Target, a STAS domain-containing protein from Vibrio: MNIKIEFAYLVDHVGVEEAETLLTWMESTPGSSVNLKHCKHVHSAVLQALMYEKPRVTVLPNDPELKQWLSAANIIGKGESSHV

Starting binder, a nanobody: EVQLLESGGGLVQAGDSLRLSCAASGRTDSIKLMGWFRQAPGKEREFVAAIIFVDDGTYYADSVKGRFTISRDNAKNTVYLQMNSLKPEDTAIYYCAASSSSVIANLNPAPFYNYWGQGTQVTVSS

Folding the sequences together gives this model.
């Protein structure tokens, strides 16, 4: 029997008001993952929630600056960084 | 604030088609997804369909897959529910719902949606 992994889309600009909702969801959803394809920015409180819970990232952000930021925070793999 | 207004409900015969519309007004640039719920007499409100605005991804309850289609008009902040091959068990009040959350985790629970319309009656007779 395959276990389905629940995931959430983080879209656009994810502000401070979303940090508690996201953290609560990740805590209640073991094995949860996040899709960052359309995420452009996360507030520092949201970043802290991602750093704490370390959810699996199923789709990397399209935005290259966010990708670099998340890589530096060890939320996604270092090999995703772009060159100068 | 966001206001939602449903239209297009009515009385039809089994096998007929019907198209519901939901027009959003107010601060509509904050909306991240819209969906449809329905409530039949004596039953709990249930999820029907949703569309996520960022990628137009669509999601359906198993009971309506293949018969219902959710879509939207990019220019008008309007979402449609095309209901084909209607059955008597589709009889319900259909509610438009919307969410402005940038975190889209669950589509089925009604509390996830911030805004609700007043509902439109769909009645399917045999």

The site spans a target strand around Tyr9, the following loop with Val11 and Asp12, a helix bearing Glu18 and Trp25, and nearby His38. The binder's CDR3 loop pairs backbone to backbone with Tyr9 and Val11, flanked by CDR1 and CDR2.

All structures and outcomes here come from computation, not experiment. Numbering is sequential along each chain. Every edit is made in the binder's parent sequence, the best so far, and judged against it.

## Round 1

Binder Ile104 in CDR3 pairs its backbone with target Tyr9 and rests on Val11. Is isoleucine 104 to glutamate beneficial, detrimental or neutral?

Prediction: Highly detrimental, with no reliable pose. A charge probably suits this nonpolar contact poorly.

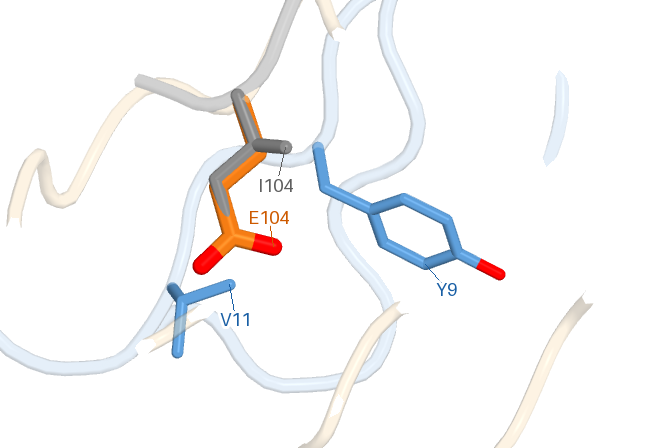
Isoleucine 104 to glutamate beside target Tyr9 and Val11, with the old side chain gray, the new orange and the target blue. In every panel, a dashed line is a polar contact in that particular model; the discussion ignores those that don't recur across predictions.

## Round 2

Binder Val54, Tyr59 and Ser101 respectively touch target His38, graze Tyr9 and hydrogen-bond to Glu18. Do valine 54 to tyrosine, tyrosine 59 to histidine and serine 101 to tryptophan make a weaker or stronger predicted partner?

Prediction: Weaker. Tyr54 moves to target Val11, His59 loses touch, and Trp101 lies against Glu18 and Thr21. The lost hydrogen bond may contribute.

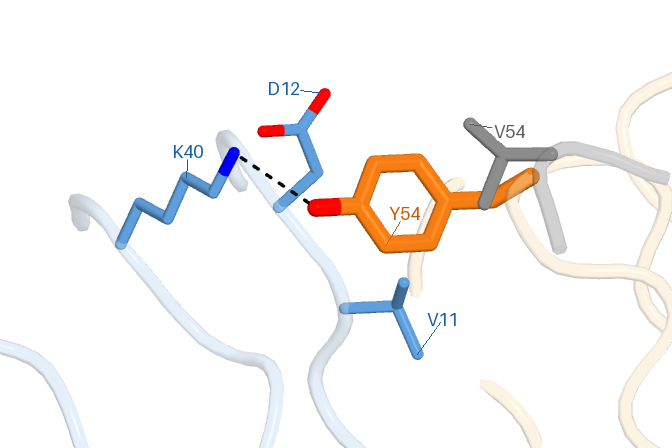
Valine 54 to tyrosine near target Val11, Asp12 and Lys40.

## Round 3

Binder Lys32 touches target Val11 and Asp12, Val103 touches Leu10 and Glu18, and Gly57 has no steady contact. Would lysine 32 to tyrosine, glycine 57 to proline and valine 103 to isoleucine strengthen modelled binding?

Prediction: Yes, and all three join the parent sequence. Tyr32 adds a hydrogen bond to target Asp12 and contact with His38, Pro57 grazes Tyr9, and Ile103 reaches Val14 and Leu22. Fuller packing may help, though no edit can be singled out.

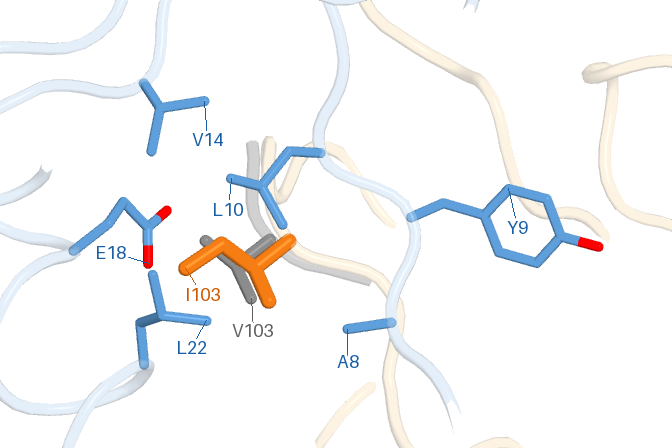
Valine 103 to isoleucine among target Leu10, Val14, Glu18 and Leu22.

## Round 4

Binder Asp55 forms a salt bridge with target Lys37, and Ile104 lies on Tyr9. Which label fits aspartate 55 to threonine with isoleucine 104 to methionine: beneficial, detrimental or neutral?

Prediction: Very detrimental, leaving the pose uncertain. Losing the charge pair or isoleucine's shape could be responsible.

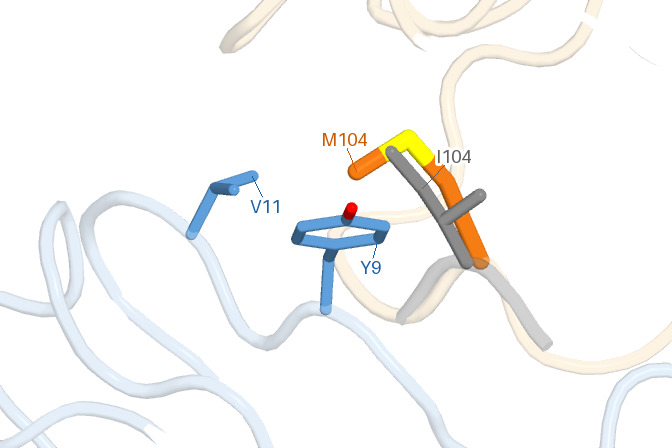
Isoleucine 104 to methionine beside target Tyr9 and Val11.

## Round 5

Binder Ile104 meets target Tyr9 through both backbone and side chain. Is the isoleucine 104 to glycine variant a weaker or stronger predicted partner?

Prediction: Weaker. Backbone pairing survives, but the packing disappears and the pose shifts, suggesting that the side chain helps seat the loop.

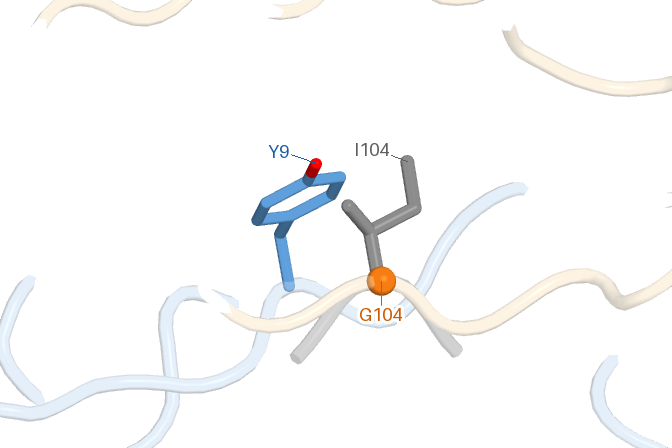
Isoleucine 104 to glycine beside target Tyr9.

## Round 6

Binder Ile103 contacts target Val14, Glu18 and Leu22, while Asn108 hydrogen-bonds to the backbone of Met1 and Ile3. With isoleucine 103 to asparagine and asparagine 108 to methionine, would modelled binding strengthen?

Prediction: No, it would weaken greatly, with no dependable pose. Plausibly both mismatch: a polar amide faces a greasy pocket, and methionine cannot replace asparagine's hydrogen bonds.

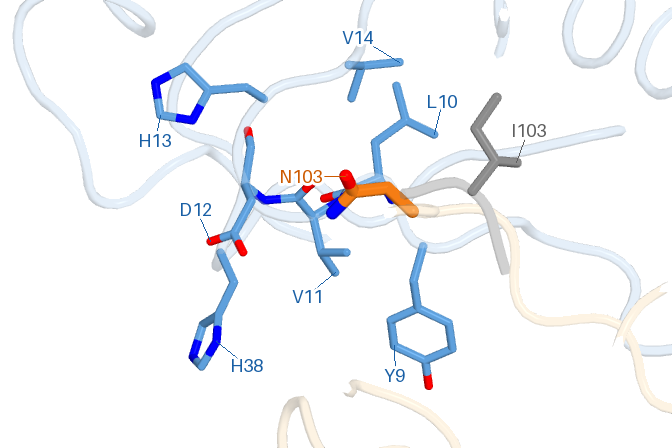
Isoleucine 103 to asparagine near target Leu10, Val11 and Val14.

## Round 7

Binder Ile103 and Asn108 still hold that pocket and the target's N-terminus. Are isoleucine 103 to tryptophan and asparagine 108 to leucine together beneficial, detrimental or neutral?

Prediction: Detrimental. Trp103 spreads to target Leu10, Thr21 and Trp25, but Leu108 loses contact, which may outweigh the extra packing.

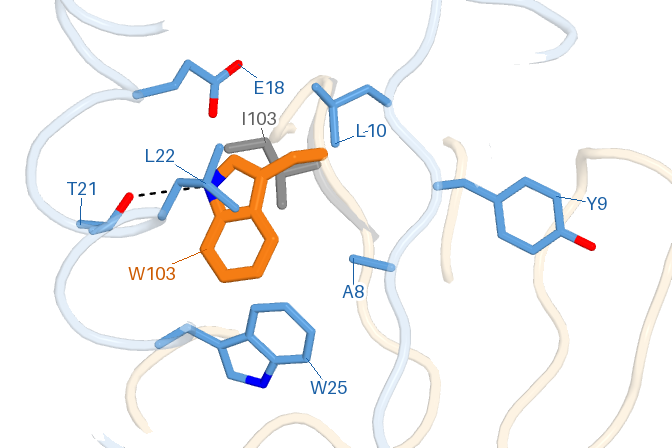
Isoleucine 103 to tryptophan among target Leu10, Thr21, Leu22 and Trp25.

## Round 8

Binder Tyr59 touches target Ile5, Ser101 hydrogen-bonds to Glu18, and Ile103 sits against Val14 and Leu22. Do tyrosine 59 to lysine, serine 101 to threonine and isoleucine 103 to arginine give a weaker or stronger predicted partner?

Prediction: Much weaker, without a trustworthy pose. Placing charges against nonpolar surfaces is a possible cause.

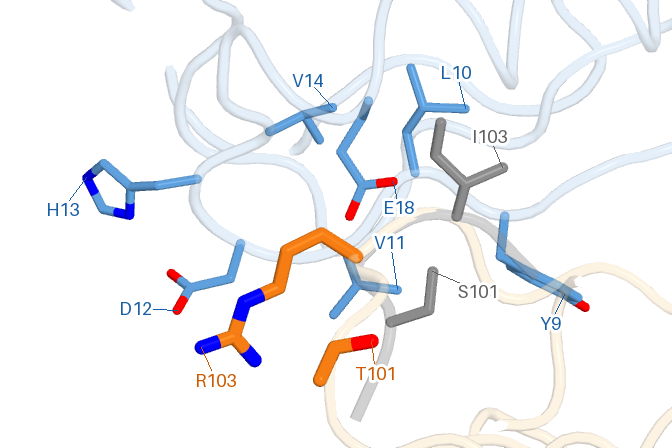
Isoleucine 103 to arginine and serine 101 to threonine near target Leu10, Val14 and Glu18.

## Round 9

Binder Ile103 nestles between target Val14, Glu18 and Leu22. Would isoleucine 103 to serine alone strengthen modelled binding?

Prediction: No, it would weaken sharply, and no clear pose emerges. Small, polar serine probably leaves the pocket unfilled.

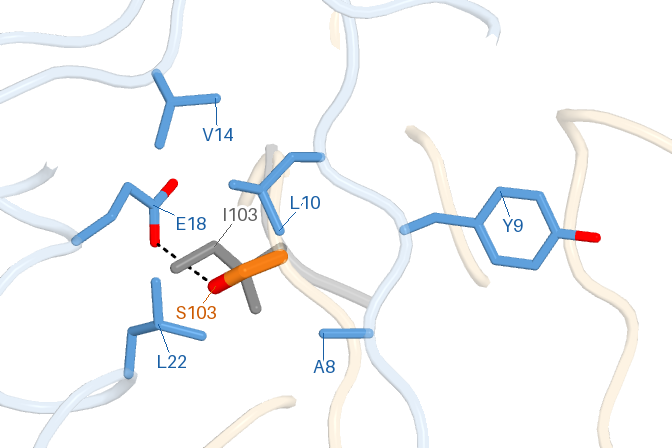
Isoleucine 103 to serine among target Leu10, Val14 and Leu22.

## Round 10

Binder Phe112 in CDR3 has no steady target contact. Is phenylalanine 112 to leucine beneficial, detrimental or neutral?

Prediction: Roughly neutral, and not kept. Leucine also stays off the target, which probably explains the tolerance.

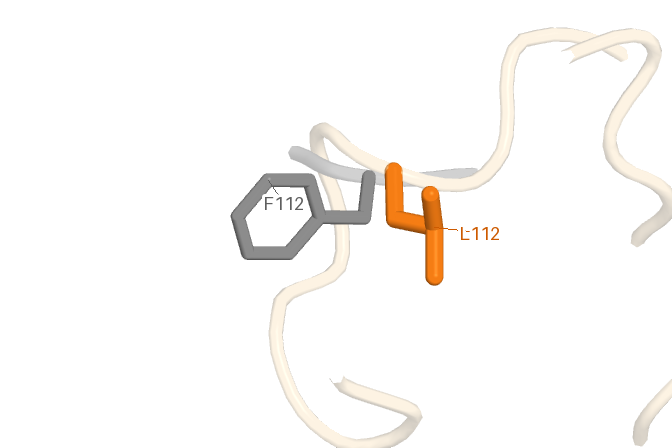
Phenylalanine 112 to leucine, with no target residue close enough to draw.

## Round 11

Binder Tyr32 touches target Val11, Asp12 and His38, while Ser102 pairs with Val11 and hydrogen-bonds to Glu18. Do tyrosine 32 to glutamate and serine 102 to asparagine make a weaker or stronger predicted partner?

Prediction: Far weaker. Asn102 preserves the backbone pairing, but Glu32 only brushes target Val11, perhaps repelled by Asp12.

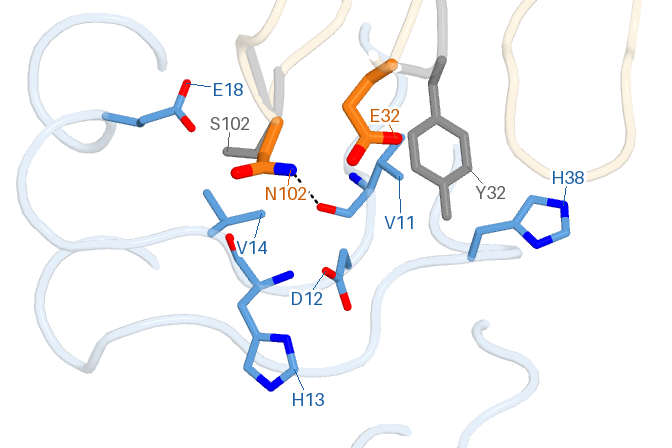
Tyrosine 32 to glutamate and serine 102 to asparagine near target Val11, Asp12 and Glu18.

## Round 12

Binder Leu33 makes no steady contact, and Leu107 touches target Ile5. Would leucine 33 to valine and leucine 107 to phenylalanine strengthen modelled binding?

Prediction: Yes, and both enter the parent sequence. Val33 stays off the target, Phe107 keeps the Ile5 contact, and binder Tyr59 gains target Phe7. A larger ring may suit this hydrophobic patch, though the edits are not separated.

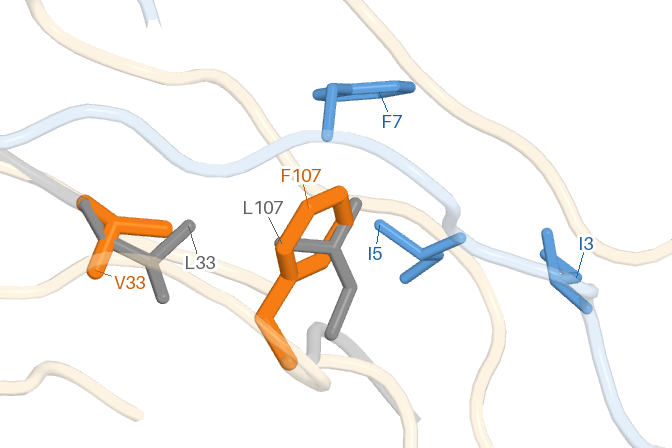
Leucine 107 to phenylalanine and leucine 33 to valine, with target Ile3, Ile5 and Phe7.

## Round 13

Binder Ser101 now only skims target Val11 and Glu18, and Ile104 lies on Tyr9. Are serine 101 to asparagine and isoleucine 104 to phenylalanine together beneficial, detrimental or neutral?

Prediction: Strongly detrimental. Asn101 meets target Glu18 and Phe104 retains Tyr9, but the pose shifts, possibly to accommodate the bulk.

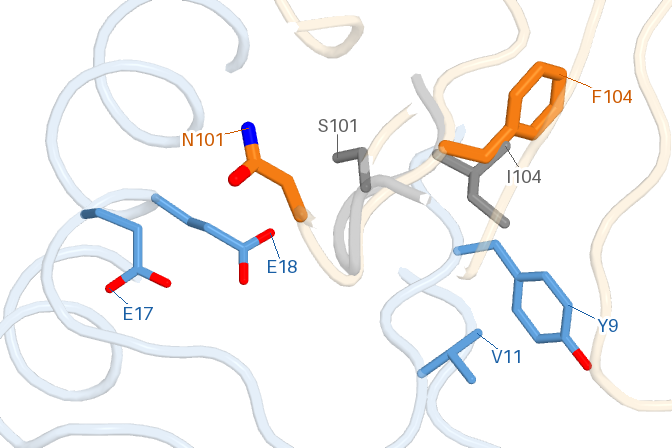
Serine 101 to asparagine and isoleucine 104 to phenylalanine near target Tyr9 and Glu18.

## Round 14

Binder Ser101 grazes target Glu18, Ile103 fills the pocket between Leu10 and Leu22, and Ile104 covers Tyr9. Do serine 101 to tryptophan, isoleucine 103 to valine and isoleucine 104 to glutamine give a weaker or stronger predicted partner?

Prediction: Much weaker, with the pose unresolved. Disturbing both hydrophobic anchors may be the cause.

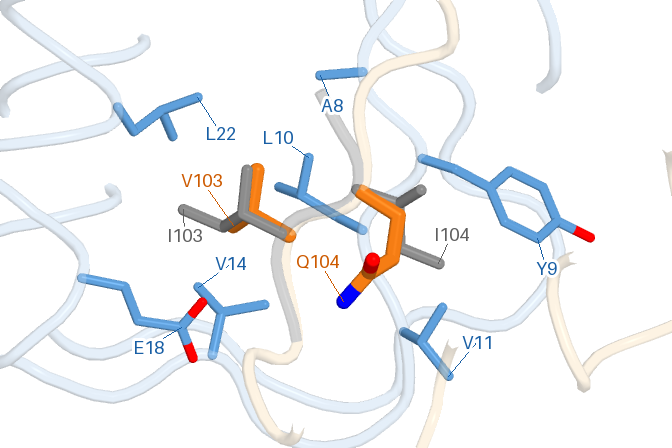
Isoleucine 103 to valine and isoleucine 104 to glutamine near target Tyr9, Leu10 and Leu22.

## Round 15

Binder Tyr32 touches target Val11 and Asp12, Ile103 occupies its pocket, and Ala110 has no steady contact. Would tyrosine 32 to lysine, isoleucine 103 to valine and alanine 110 to proline strengthen modelled binding?

Prediction: No, it would weaken. Lys32 keeps both contacts and Pro110 makes none, but Val103 loses target Val14 and Leu22, a plausible cost.

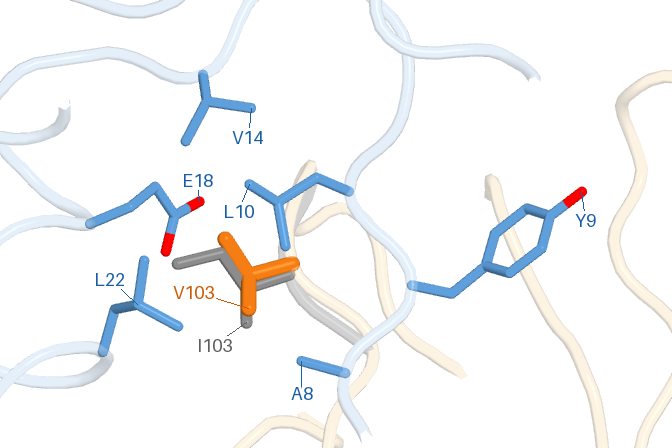
Isoleucine 103 to valine among target Leu10, Val14 and Leu22.

## Round 16

Binder Phe53 and Pro57 brush target His38 and Tyr9 respectively, while Ser102 sits against Val11, Val14 and Glu18. Are phenylalanine 53 to tyrosine, proline 57 to leucine and serine 102 to phenylalanine together beneficial, detrimental or neutral?

Prediction: Severely detrimental, with no convincing pose. A ring may not fit serine's space.

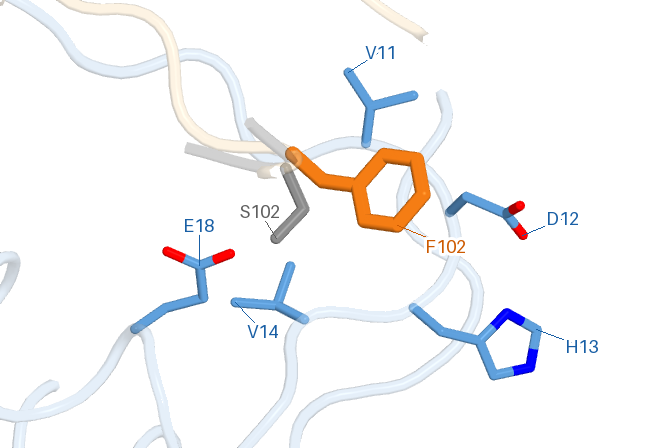
Serine 102 to phenylalanine near target Val11, Val14 and Glu18.

## Round 17

Binder Tyr59 touches target Phe7 and hydrogen-bonds to Tyr9, Ser101 skims Glu18, and Ile104 rests on Tyr9. Do tyrosine 59 to phenylalanine, serine 101 to tyrosine and isoleucine 104 to valine make a weaker or stronger predicted partner?

Prediction: Far weaker. Val104 retains target Tyr9 and Tyr101 hardly meets Glu18. Phe59 loses the hydrogen bond, which may explain part of the drop.

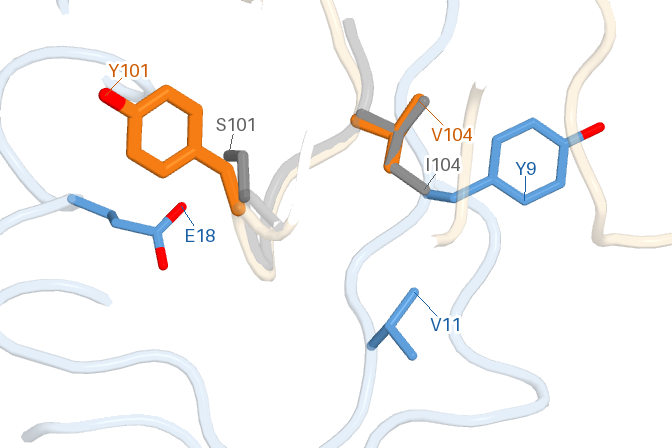
Isoleucine 104 to valine and serine 101 to tyrosine near target Tyr9, Val11 and Glu18.

## Round 18

Binder Pro109 in CDR3 has no steady target contact. Would proline 109 to glutamate strengthen modelled binding?

Prediction: Yes, greatly, and the edit is kept. Glu109 also stays off the target, although binder Asp55 gains a hydrogen bond to target His38. Direct contacts do not explain the gain; removing proline may let the loop settle differently.

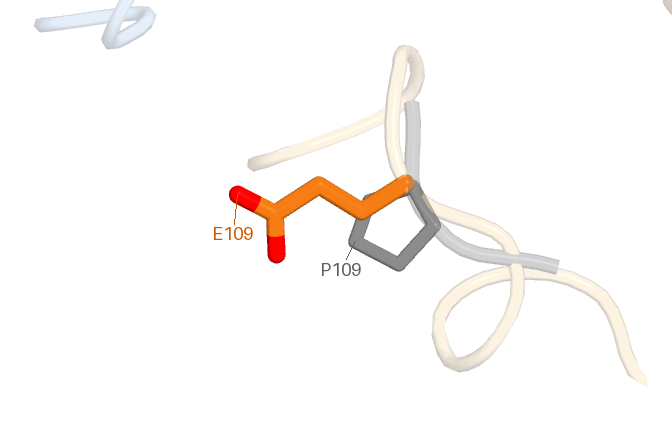
Proline 109 to glutamate, with no target residue close enough to draw.

## What the predictions favor

The best design combines the edits of rounds 3, 12 and 18, and has a confidently modelled interface predicted to be far better than the starting one.

Final binder: EVQLLESGGGLVQAGDSLRLSCAASGRTDSIYVMGWFRQAPGKEREFVAAIIFVDDPTYYADSVKGRFTISRDNAKNTVYLQMNSLKPEDTAIYYCAASSSSIIANFNEAPFYNYWGQGTQVTVSS

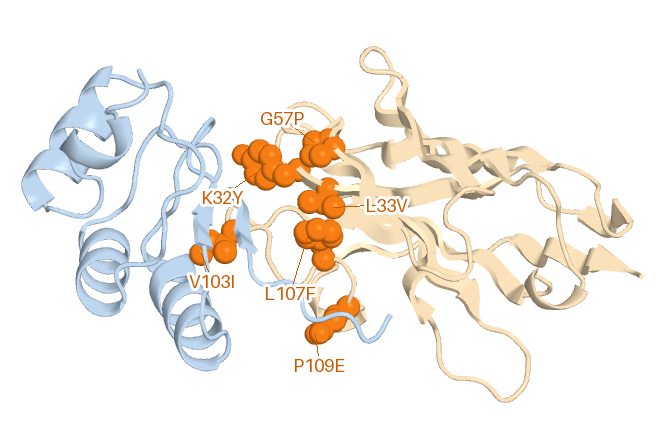
The final complex, target pale blue and binder pale orange, with side chains that differ from the start as orange spheres.

The predictions favor a CDR3 whose Ser102 and Ile104 pair with the target backbone at Val11 and Tyr9. Isoleucine suits both binder position 103, against target Leu10, Val14 and Leu22, and position 104, against Tyr9 and Val11.

Around this core, the favored binder places Phe107 on target Ile5 and Phe7, and uses Asn108, Tyr32 and Tyr59 to hydrogen-bond with the target's Ile3 backbone, Asp12 and Tyr9 respectively. Binder Asp55 complements target Lys37 and His38, while glutamate at 109 appears to help indirectly.

The clearest things to avoid are serine at binder position 103 and glutamate or glycine at 104. Combined edits also argue, less firmly, against other polar residues at those anchors, larger side chains at 101 and 102, and an acid at 32.